# Shaping an antibody against a helix-turn-helix protein

The target, a helix-turn-helix type 11 domain-containing protein from Flavobacteriaceae: MDIRVINKIHERILKESTGTPKELAYALNVSERTVYNYIKFMRLELKAPIIYNRIKDTYEYETICNINFIHIESF

The starting antibody Fv: VH: QVQLKESGPGLVQPSQTLSLTCTVSGFSLTDHGVNWVRQATGRGLEWMGGVLSSTYISYNSALKSRLTITRDTSKSQVFLKMHSLQSEDTATYYCAREPNGFLGSDYGLDAWGQGTTVTVSS VL: DIQMTQSPASLSASLGETVTIECRASEDIRNELAWYQQKPGKSPQLLIYNADNLATGVPSRFSGSGSGTQYSLKINSLQSEDVASYFCQHSRKGRLTFGGGTKLELK

Modelled complex:
């Protein structure tokens, strides 16, 4: 799983502007299957409250979701 | 094992409200959607509506004005309530699972209840 | 709304024949199409999803094909247990619509 892709998906979900799985795949330059794999990972492993809105054609968060990546600094 | 079972009254009077319950087991309603489909005797299948989350419920436009679908995820139950019944509403009512409903994928309705027959008396 | 036209409405075929059932959508449904089998007195069962993927436990003599507005279900080497009604169904735009069905009978 590429963290940069997860973050791009997360930001689009926050804006409720992902489009359909096919449209999101096109925007990310990946396959639909890759989108499904990322959505599954985010929901099942990261516990993100992702739902799909079939009326608006977008992924959304059902409840407030923050995904934070920590900086790792060398000393 | 995935199972769905419809329950409710077998006979209802015209103009009354139908209330049906779909009880599911072997999967979580937080992860999978449930749709209601009905079939009049000797007729085709008609999608009524479906629920993916407490927020996202979709309805057949022809039924939307009198149809409410809800769920209780803690009880593993999905409910159908339809007002203003008429003889044309006599049918077998099915509930069916939409797997991984949160994915927005087209995986079809992969598990079906046995159906419950509802007769609207004349 | 997207309309689904399924043909033929009924079909008679002999054991071992190959049969094809057609489903046409009024607009592009992007392979968001499923096929169901319903045996007399039973609930429908999923055969094909996403136009061409076999559902779990479905014999390989069943296959789906098509794209855009035109889709087909093919049954190779017809068996007696294949006597059923068959339905296509799209899931575009948050709505599910079934075709009118095809009743398959043995000659």
């Amino acid at each position: 799983m590429d963290i940069r892709v997860i973050n791009k998906i997360h930001e689009r979900i926050l804006k409720e502007s992902t489009g359909t799985p096919k449209e999101l795949a096109y925007a990310l330059n990946v396959s639909e299957r890759t989108v499904y794999n990322y959505i599954k990972f985010m929901r099942l492993e990261l516990k993100a409250p992702i739902i799909y809105n079939r009326i608006k054609d977008t992924y959304e968060y059902e409840t407030i979701c923050n995904i934070n990546f920590i900086h790792i600094e060398s000393f | 094992q995935v199972q769905l079972k419809e329950s409710g009254p077998g006979l209802v009077q015209p103009s009354q409200t139908l209330s049906l319950t779909c009880t599911v087991s072997g999967f979580s309603l937080t992860d999978h959607g449930v749709n209601w489909v009905r079939q009049a005797t000797g007729r085709g299948l008609e999608w009524m509506g479906g629920v993916l989350s407490s927020t996202y419920i979709s309805y057949n436009s022809a039924l939307k004005s009198r149809l409410t679908i809800t769920r209780d995820t803690s009880k593993s139950q999905v409910f159908l309530k339809m007002h203003s019944l008429q003889s044309e509403d006599t049918a077998t009512y099915y509930c069916a699972r939409e797997p991984n409903g949160f994915l927005g994928s087209d995986y079809g309705l992969d598990a079906w209840g046995q159906g419950t027959t509802v007769t609207v008396s004349s | 709304d997207i309309q689904m036209t399924q043909s033929p409405a009924s079909l008679s075929a002999s054991l071992g024949e190959t049969v094809t059932i057609e489903c046409r959508a009024s607009e592009d449904i992007r392979n968001e199409l499923a096929w169901y089998q319903q045996k007399p007195g039973k609930s429908p069962q999923l055969l094909i999803y996403n136009a061409d993927n076999l559902a779990t436990g479905v014999p390989s003599r069943f296959s789906g094909s098509g794209s855009g507005t035109q889709y087909s279900l093919k049954i190779n080497s017809l068996q007696s247990e294949d006597v059923a009604s068959y339905f296509c169904q799209h899931s575009r735009k948050g709505r599910l619509t079934f075709g009118g069905g095809t009743k398959l009978e043995l000659k």

The site combines a helical face (Y36, I39, K40, R43, L44), strands (including I51, Y52, N53, D57, Y59 and E60) and loop residues such as R54, I55 and E62. Antibody residues carry the prefix H: for heavy or L: for light, while target residues have none. Numbering runs sequentially along each chain.

All structures and binding changes here are computed, and none is confirmed by measurement. Each design is made from and compared with the parent, the best design so far.

## The heavy-chain loops

Problem 1. How does the design with H:Y56K and H:L103I compare with the parent in affinity?

Solution. It is predicted to fall short. In the parent, H:Y56 in CDR-H2 lies against I51, N53 and E60 and hydrogen-bonds to E60. H:L103 in CDR-H3 packs against Y36, I39 and K40, and a backbone hydrogen bond links it to Y59. The edited antibody has no reliable pose. Losing the flat ring or moving leucine's branch point could each spoil the fit.

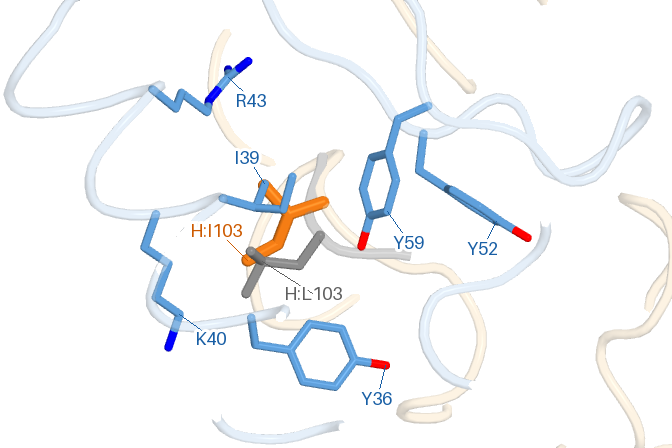
H:L103I near Y36, I39 and K40, with the old side chain gray, the new one orange and target residues blue. Only one of the repeated predictions is pictured each time, with dashes for its possible hydrogen bonds; the description keeps to bonds found in a majority of the models.

Problem 2. Up, down or flat: how do H:T30A and H:G104N affect binding?

Solution. Sharply down, by prediction. H:T30 in CDR-H1 makes a backbone hydrogen bond with R43, and H:G104 grazes P21, Y36, Y52 and Y59. The new pose is uncertain. Alanine could keep a backbone bond, so crowding by asparagine is a plausible but unisolated cause.

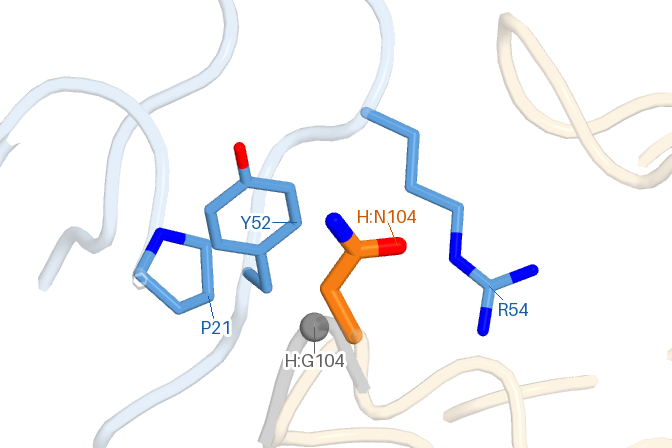
H:G104N with P21, Y52 and R54.

Problem 3. Is binding gained or reduced with H:T55L and H:G101A?

Solution. It is predicted to be greatly reduced. H:T55 only brushes I51 and E62, and H:G101 brushes Y52. Such light contacts do not explain the loss, and the design has no trustworthy pose to inspect.

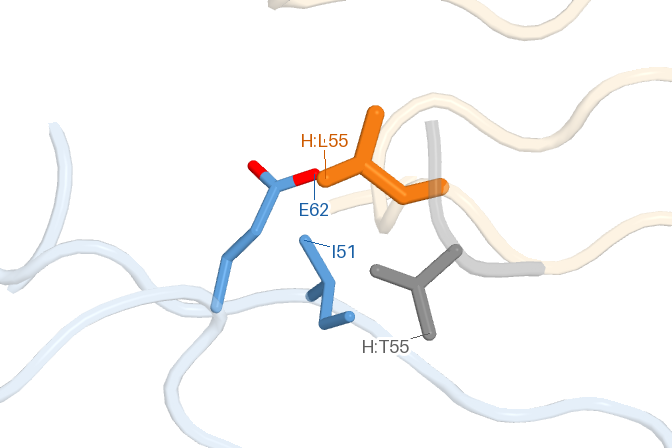
H:T55L laid onto the parent's pose, with I51 and E62.

Problem 4. Does the design with H:S58N and H:F102W lose affinity?

Solution. No, it is predicted to gain a great deal. H:S58 merely skims R54, whereas asparagine rests on I55. H:F102 packs against I39, K40 and R43, and tryptophan keeps these contacts while reaching L44. Its larger ring probably covers more of the helix's nonpolar surface, including the hydrocarbon stems of K40 and R43, though either edit may contribute. Both pass into the new parent.

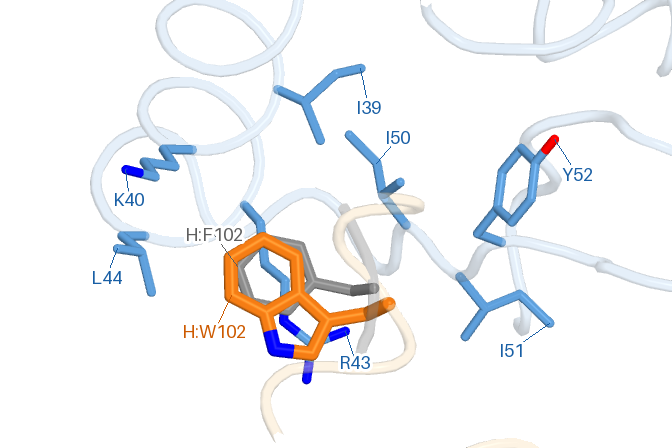
H:F102W with I39, K40, R43 and L44.

Problem 5. Following H:G101F, how does binding compare with the parent's?

Solution. It is predicted to be better, and the edit is kept. Where glycine hardly meets Y52, phenylalanine packs on I51 and forms a backbone-to-backbone hydrogen bond with Y52. H:Y107 also settles against R54, although L:E32 comes close to the like-charged D57. Covering the nonpolar I51 is a likely benefit. Glycine is evidently not required here, which casts some suspicion on H:T55L in design 3.

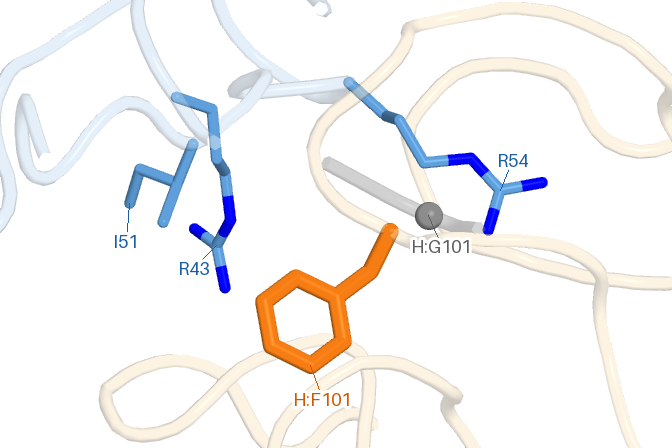
H:G101F with R43, I51 and R54.

## Around the R54 loop

Problem 6. How does H:E98D compare with the parent in affinity?

Solution. It falls short in the prediction. Both acids form a salt bridge from CDR-H3 to R54. With aspartate, H:T55 gains hydrogen bonds to E62, while H:F101 loses its bond to Y52. The shorter side chain may shift the loop, but the contacts do not settle the cause.

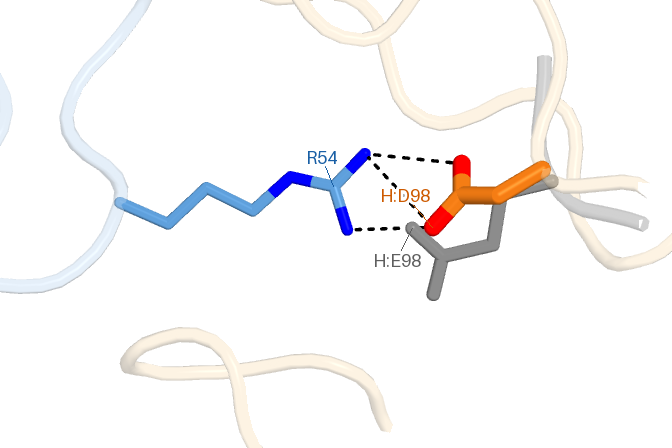
H:E98D with R54.

Problem 7. Up, down or flat: how does L:K93R affect binding?

Solution. The prediction is flat. This CDR-L3 lysine grazes R54, I55 and D57, and arginine grazes R54 and I55. Keeping the charge at a peripheral position seems to change little, and the parent stays.

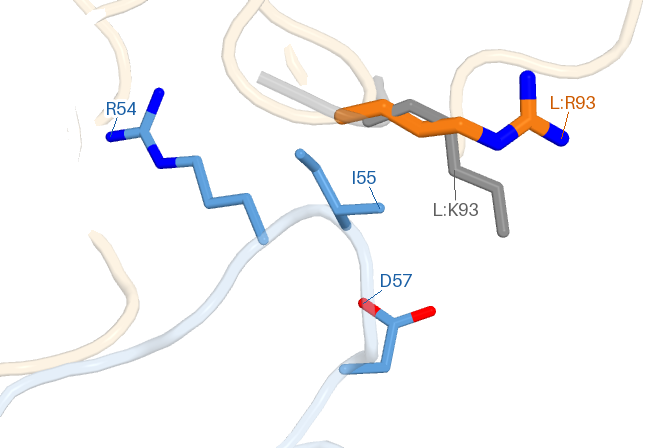
L:K93R with R54, I55 and D57.

## The helical face and its surroundings

Problem 8. Is binding gained or reduced with H:D31R and H:W102F?

Solution. Greatly reduced, as modelled. The edits remove H:D31's salt bridge with R43 and shrink the ring that reaches L44, and no dependable pose emerges. The starting antibody docks with phenylalanine, so repulsion between the new arginine and R43 is a reasonable suspect, though the smaller ring may also cost.

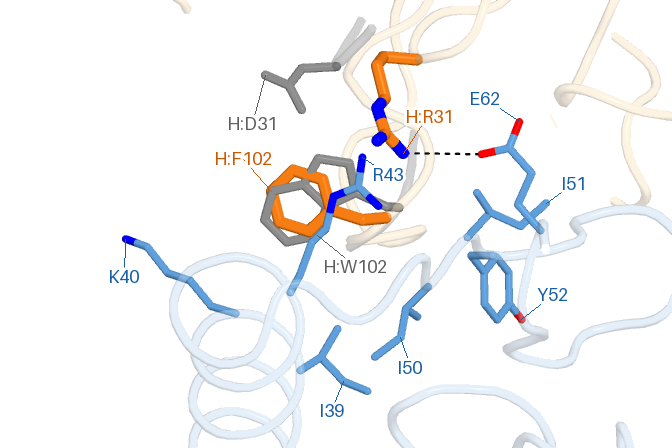
H:W102F and H:D31R with I39, K40, R43 and E62.

Problem 9. Does the design with H:S54D and H:S105G lose affinity?

Solution. No, predicted affinity is about preserved, and the parent stays. Position H:54 loses its hydrogen bond to E62, but H:T55 supplies one. Position H:105 trades packing on Y36 for a backbone bond to R54. The H:F101 bond to Y52 and H:Y107 packing disappear, as does the unfavorable approach of L:E32 to D57. Gains and losses may cancel.

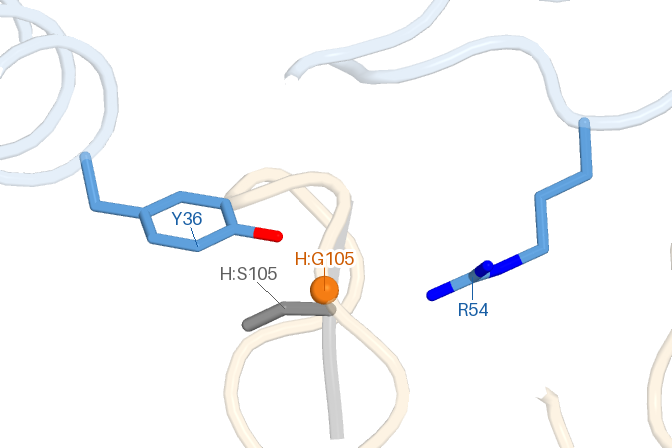
H:S105G with Y36 and R54.

Problem 10. Following H:W102Y and L:R30Y, how does binding compare with the parent's?

Solution. It is predicted to be far worse, with no convincing pose. Tyrosine brings a smaller ring and a polar hydroxyl to the helical patch that H:W102 covers. In CDR-L1, it also removes the parent's salt bridge between L:R30 and D57. Either loss could be responsible.

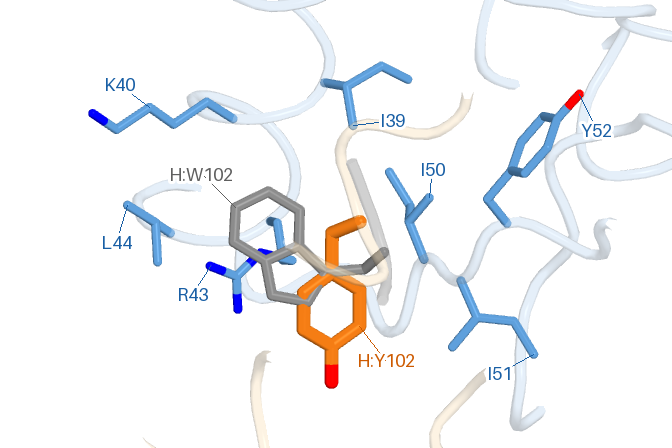
H:W102Y with I39, K40, R43 and L44.

Problem 11. How does H:D106N compare with the parent in affinity?

Solution. It is predicted to match the parent closely and is not adopted. Neither residue touches the target steadily. The H:F101 bond to Y52 and H:Y107 packing on R54 again vanish, suggesting that both are dispensable.

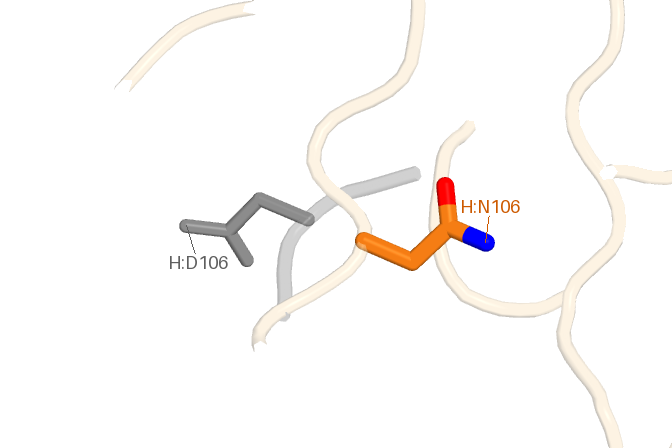
Close-up of H:D106N, with no target residue near enough to draw.

Problem 12. Up, down or flat: how do H:S105R and L:L96N affect binding?

Solution. Up, by prediction, and both edits are kept. Arginine packs on Y36 as serine does, and its long, charged side chain may suit the aromatic ring better. L:L96 has no steady contact, whereas asparagine lightly touches R54. H:T55 gains a hydrogen bond to E62, and L:E32 moves away from D57, while the Y52 bond and H:Y107 packing are lost. The gain cannot be assigned to one edit.

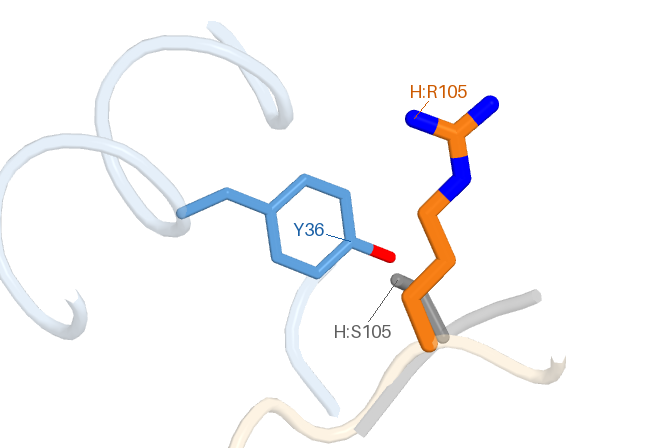
H:S105R with Y36.

## The R54 loop and CDR-H1

Problem 13. Is binding gained or reduced with H:D106N and L:K93R?

Solution. Neither: predicted binding is about unchanged, and the parent stays. H:N106 now brushes R54, and L:R93 grazes R54 and I55 just as lysine does. L:S91 loses a backbone hydrogen bond with R54 at no evident cost.

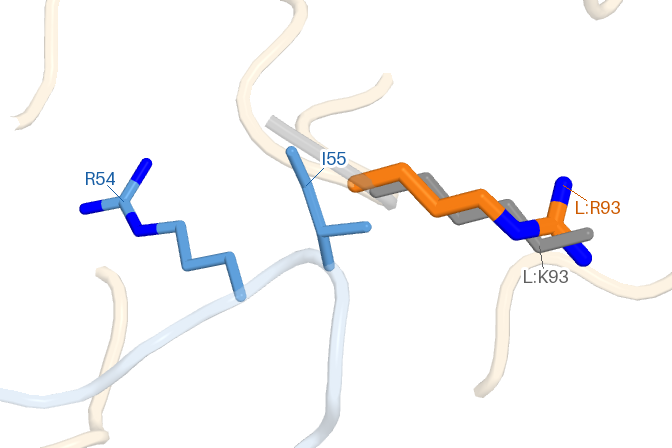
L:K93R with R54 and I55.

Problem 14. Does the design with H:E98D and H:D106N lose affinity?

Solution. No, predicted affinity holds about level, and neither edit is kept. H:D98 retains the salt bridge to R54, and H:N106 skims that residue. The bonds from H:T55 to E62 and L:S91 to R54 are lost. Set beside design 6, this suggests that the cost of the shorter acid depends on its surroundings.

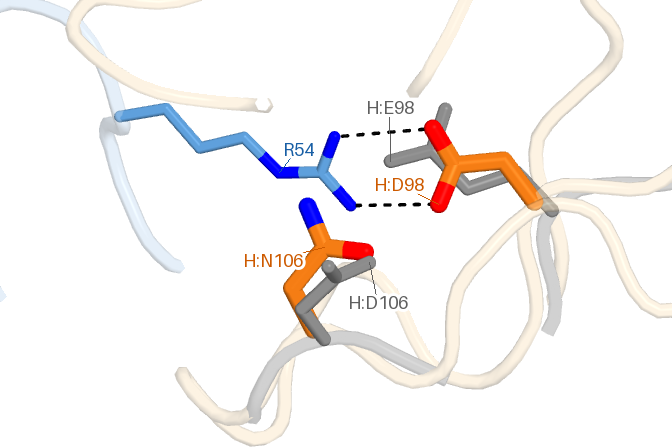
H:E98D and H:D106N with R54.

Problem 15. Following H:G33L and L:K93R, how does binding compare with the parent's?

Solution. It is predicted to be far worse. Neither glycine nor leucine at H:33 steadily contacts the target, and position L:93 keeps its light touch on R54 and I55. Yet H:T55 loses its bond to E62, and H:Y56 loses both its packing on I51 and its bond to E60. Since L:K93R is neutral alone, the bulky leucine probably displaces neighboring CDR-H2.

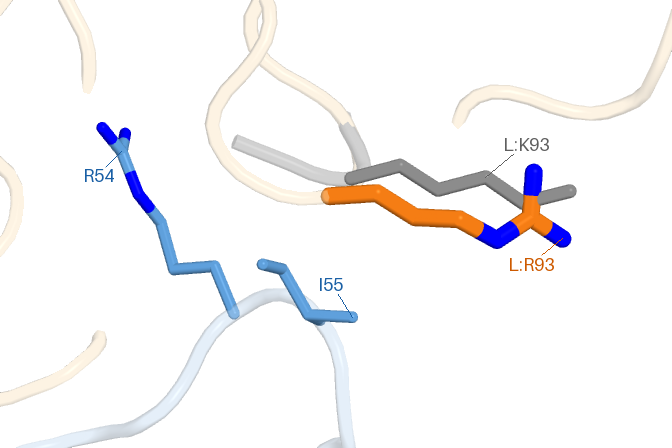
L:K93R with R54 and I55.

## The whole interface

Design 12 is the best overall. It carries H:S58N, H:G101F, H:F102W, H:S105R and L:L96N, has a confidently modelled interface, and is predicted to bind far better than the start.

Its sequence: VH: QVQLKESGPGLVQPSQTLSLTCTVSGFSLTDHGVNWVRQATGRGLEWMGGVLSSTYINYNSALKSRLTITRDTSKSQVFLKMHSLQSEDTATYYCAREPNFWLGRDYGLDAWGQGTTVTVSS VL: DIQMTQSPASLSASLGETVTIECRASEDIRNELAWYQQKPGKSPQLLIYNADNLATGVPSRFSGSGSGTQYSLKINSLQSEDVASYFCQHSRKGRNTFGGGTKLELK

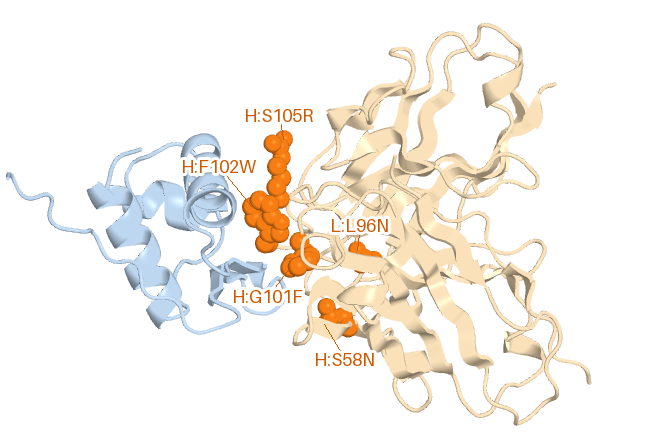
The final complex, with the target pale blue, the antibody pale orange and side chains that differ from the start as orange spheres.

The predictions favor large nonpolar side chains in CDR-H3: tryptophan at H:102 across I39 to L44, leucine at H:103 against Y36, I39 and K40, and phenylalanine at H:101 on I51. Beside them, H:R105 rests on Y36, and H:Y56 both covers I51 and hydrogen-bonds to N53 and E60.

Around this core, the favored design pairs opposite charges: H:D31 with R43, H:E98 with R54, and L:R30 and L:R92 with D57. The small hydroxyl side chains of H:S53 and H:T55 meet E62. Conservative swaps at L:93 and H:106 make little predicted difference.

Although these warnings come from paired edits, the predictions argue against bulk at H:33, H:55 or H:104, smaller rings at H:102, a positive charge facing R43, and giving up H:Y56, H:L103 or L:R30.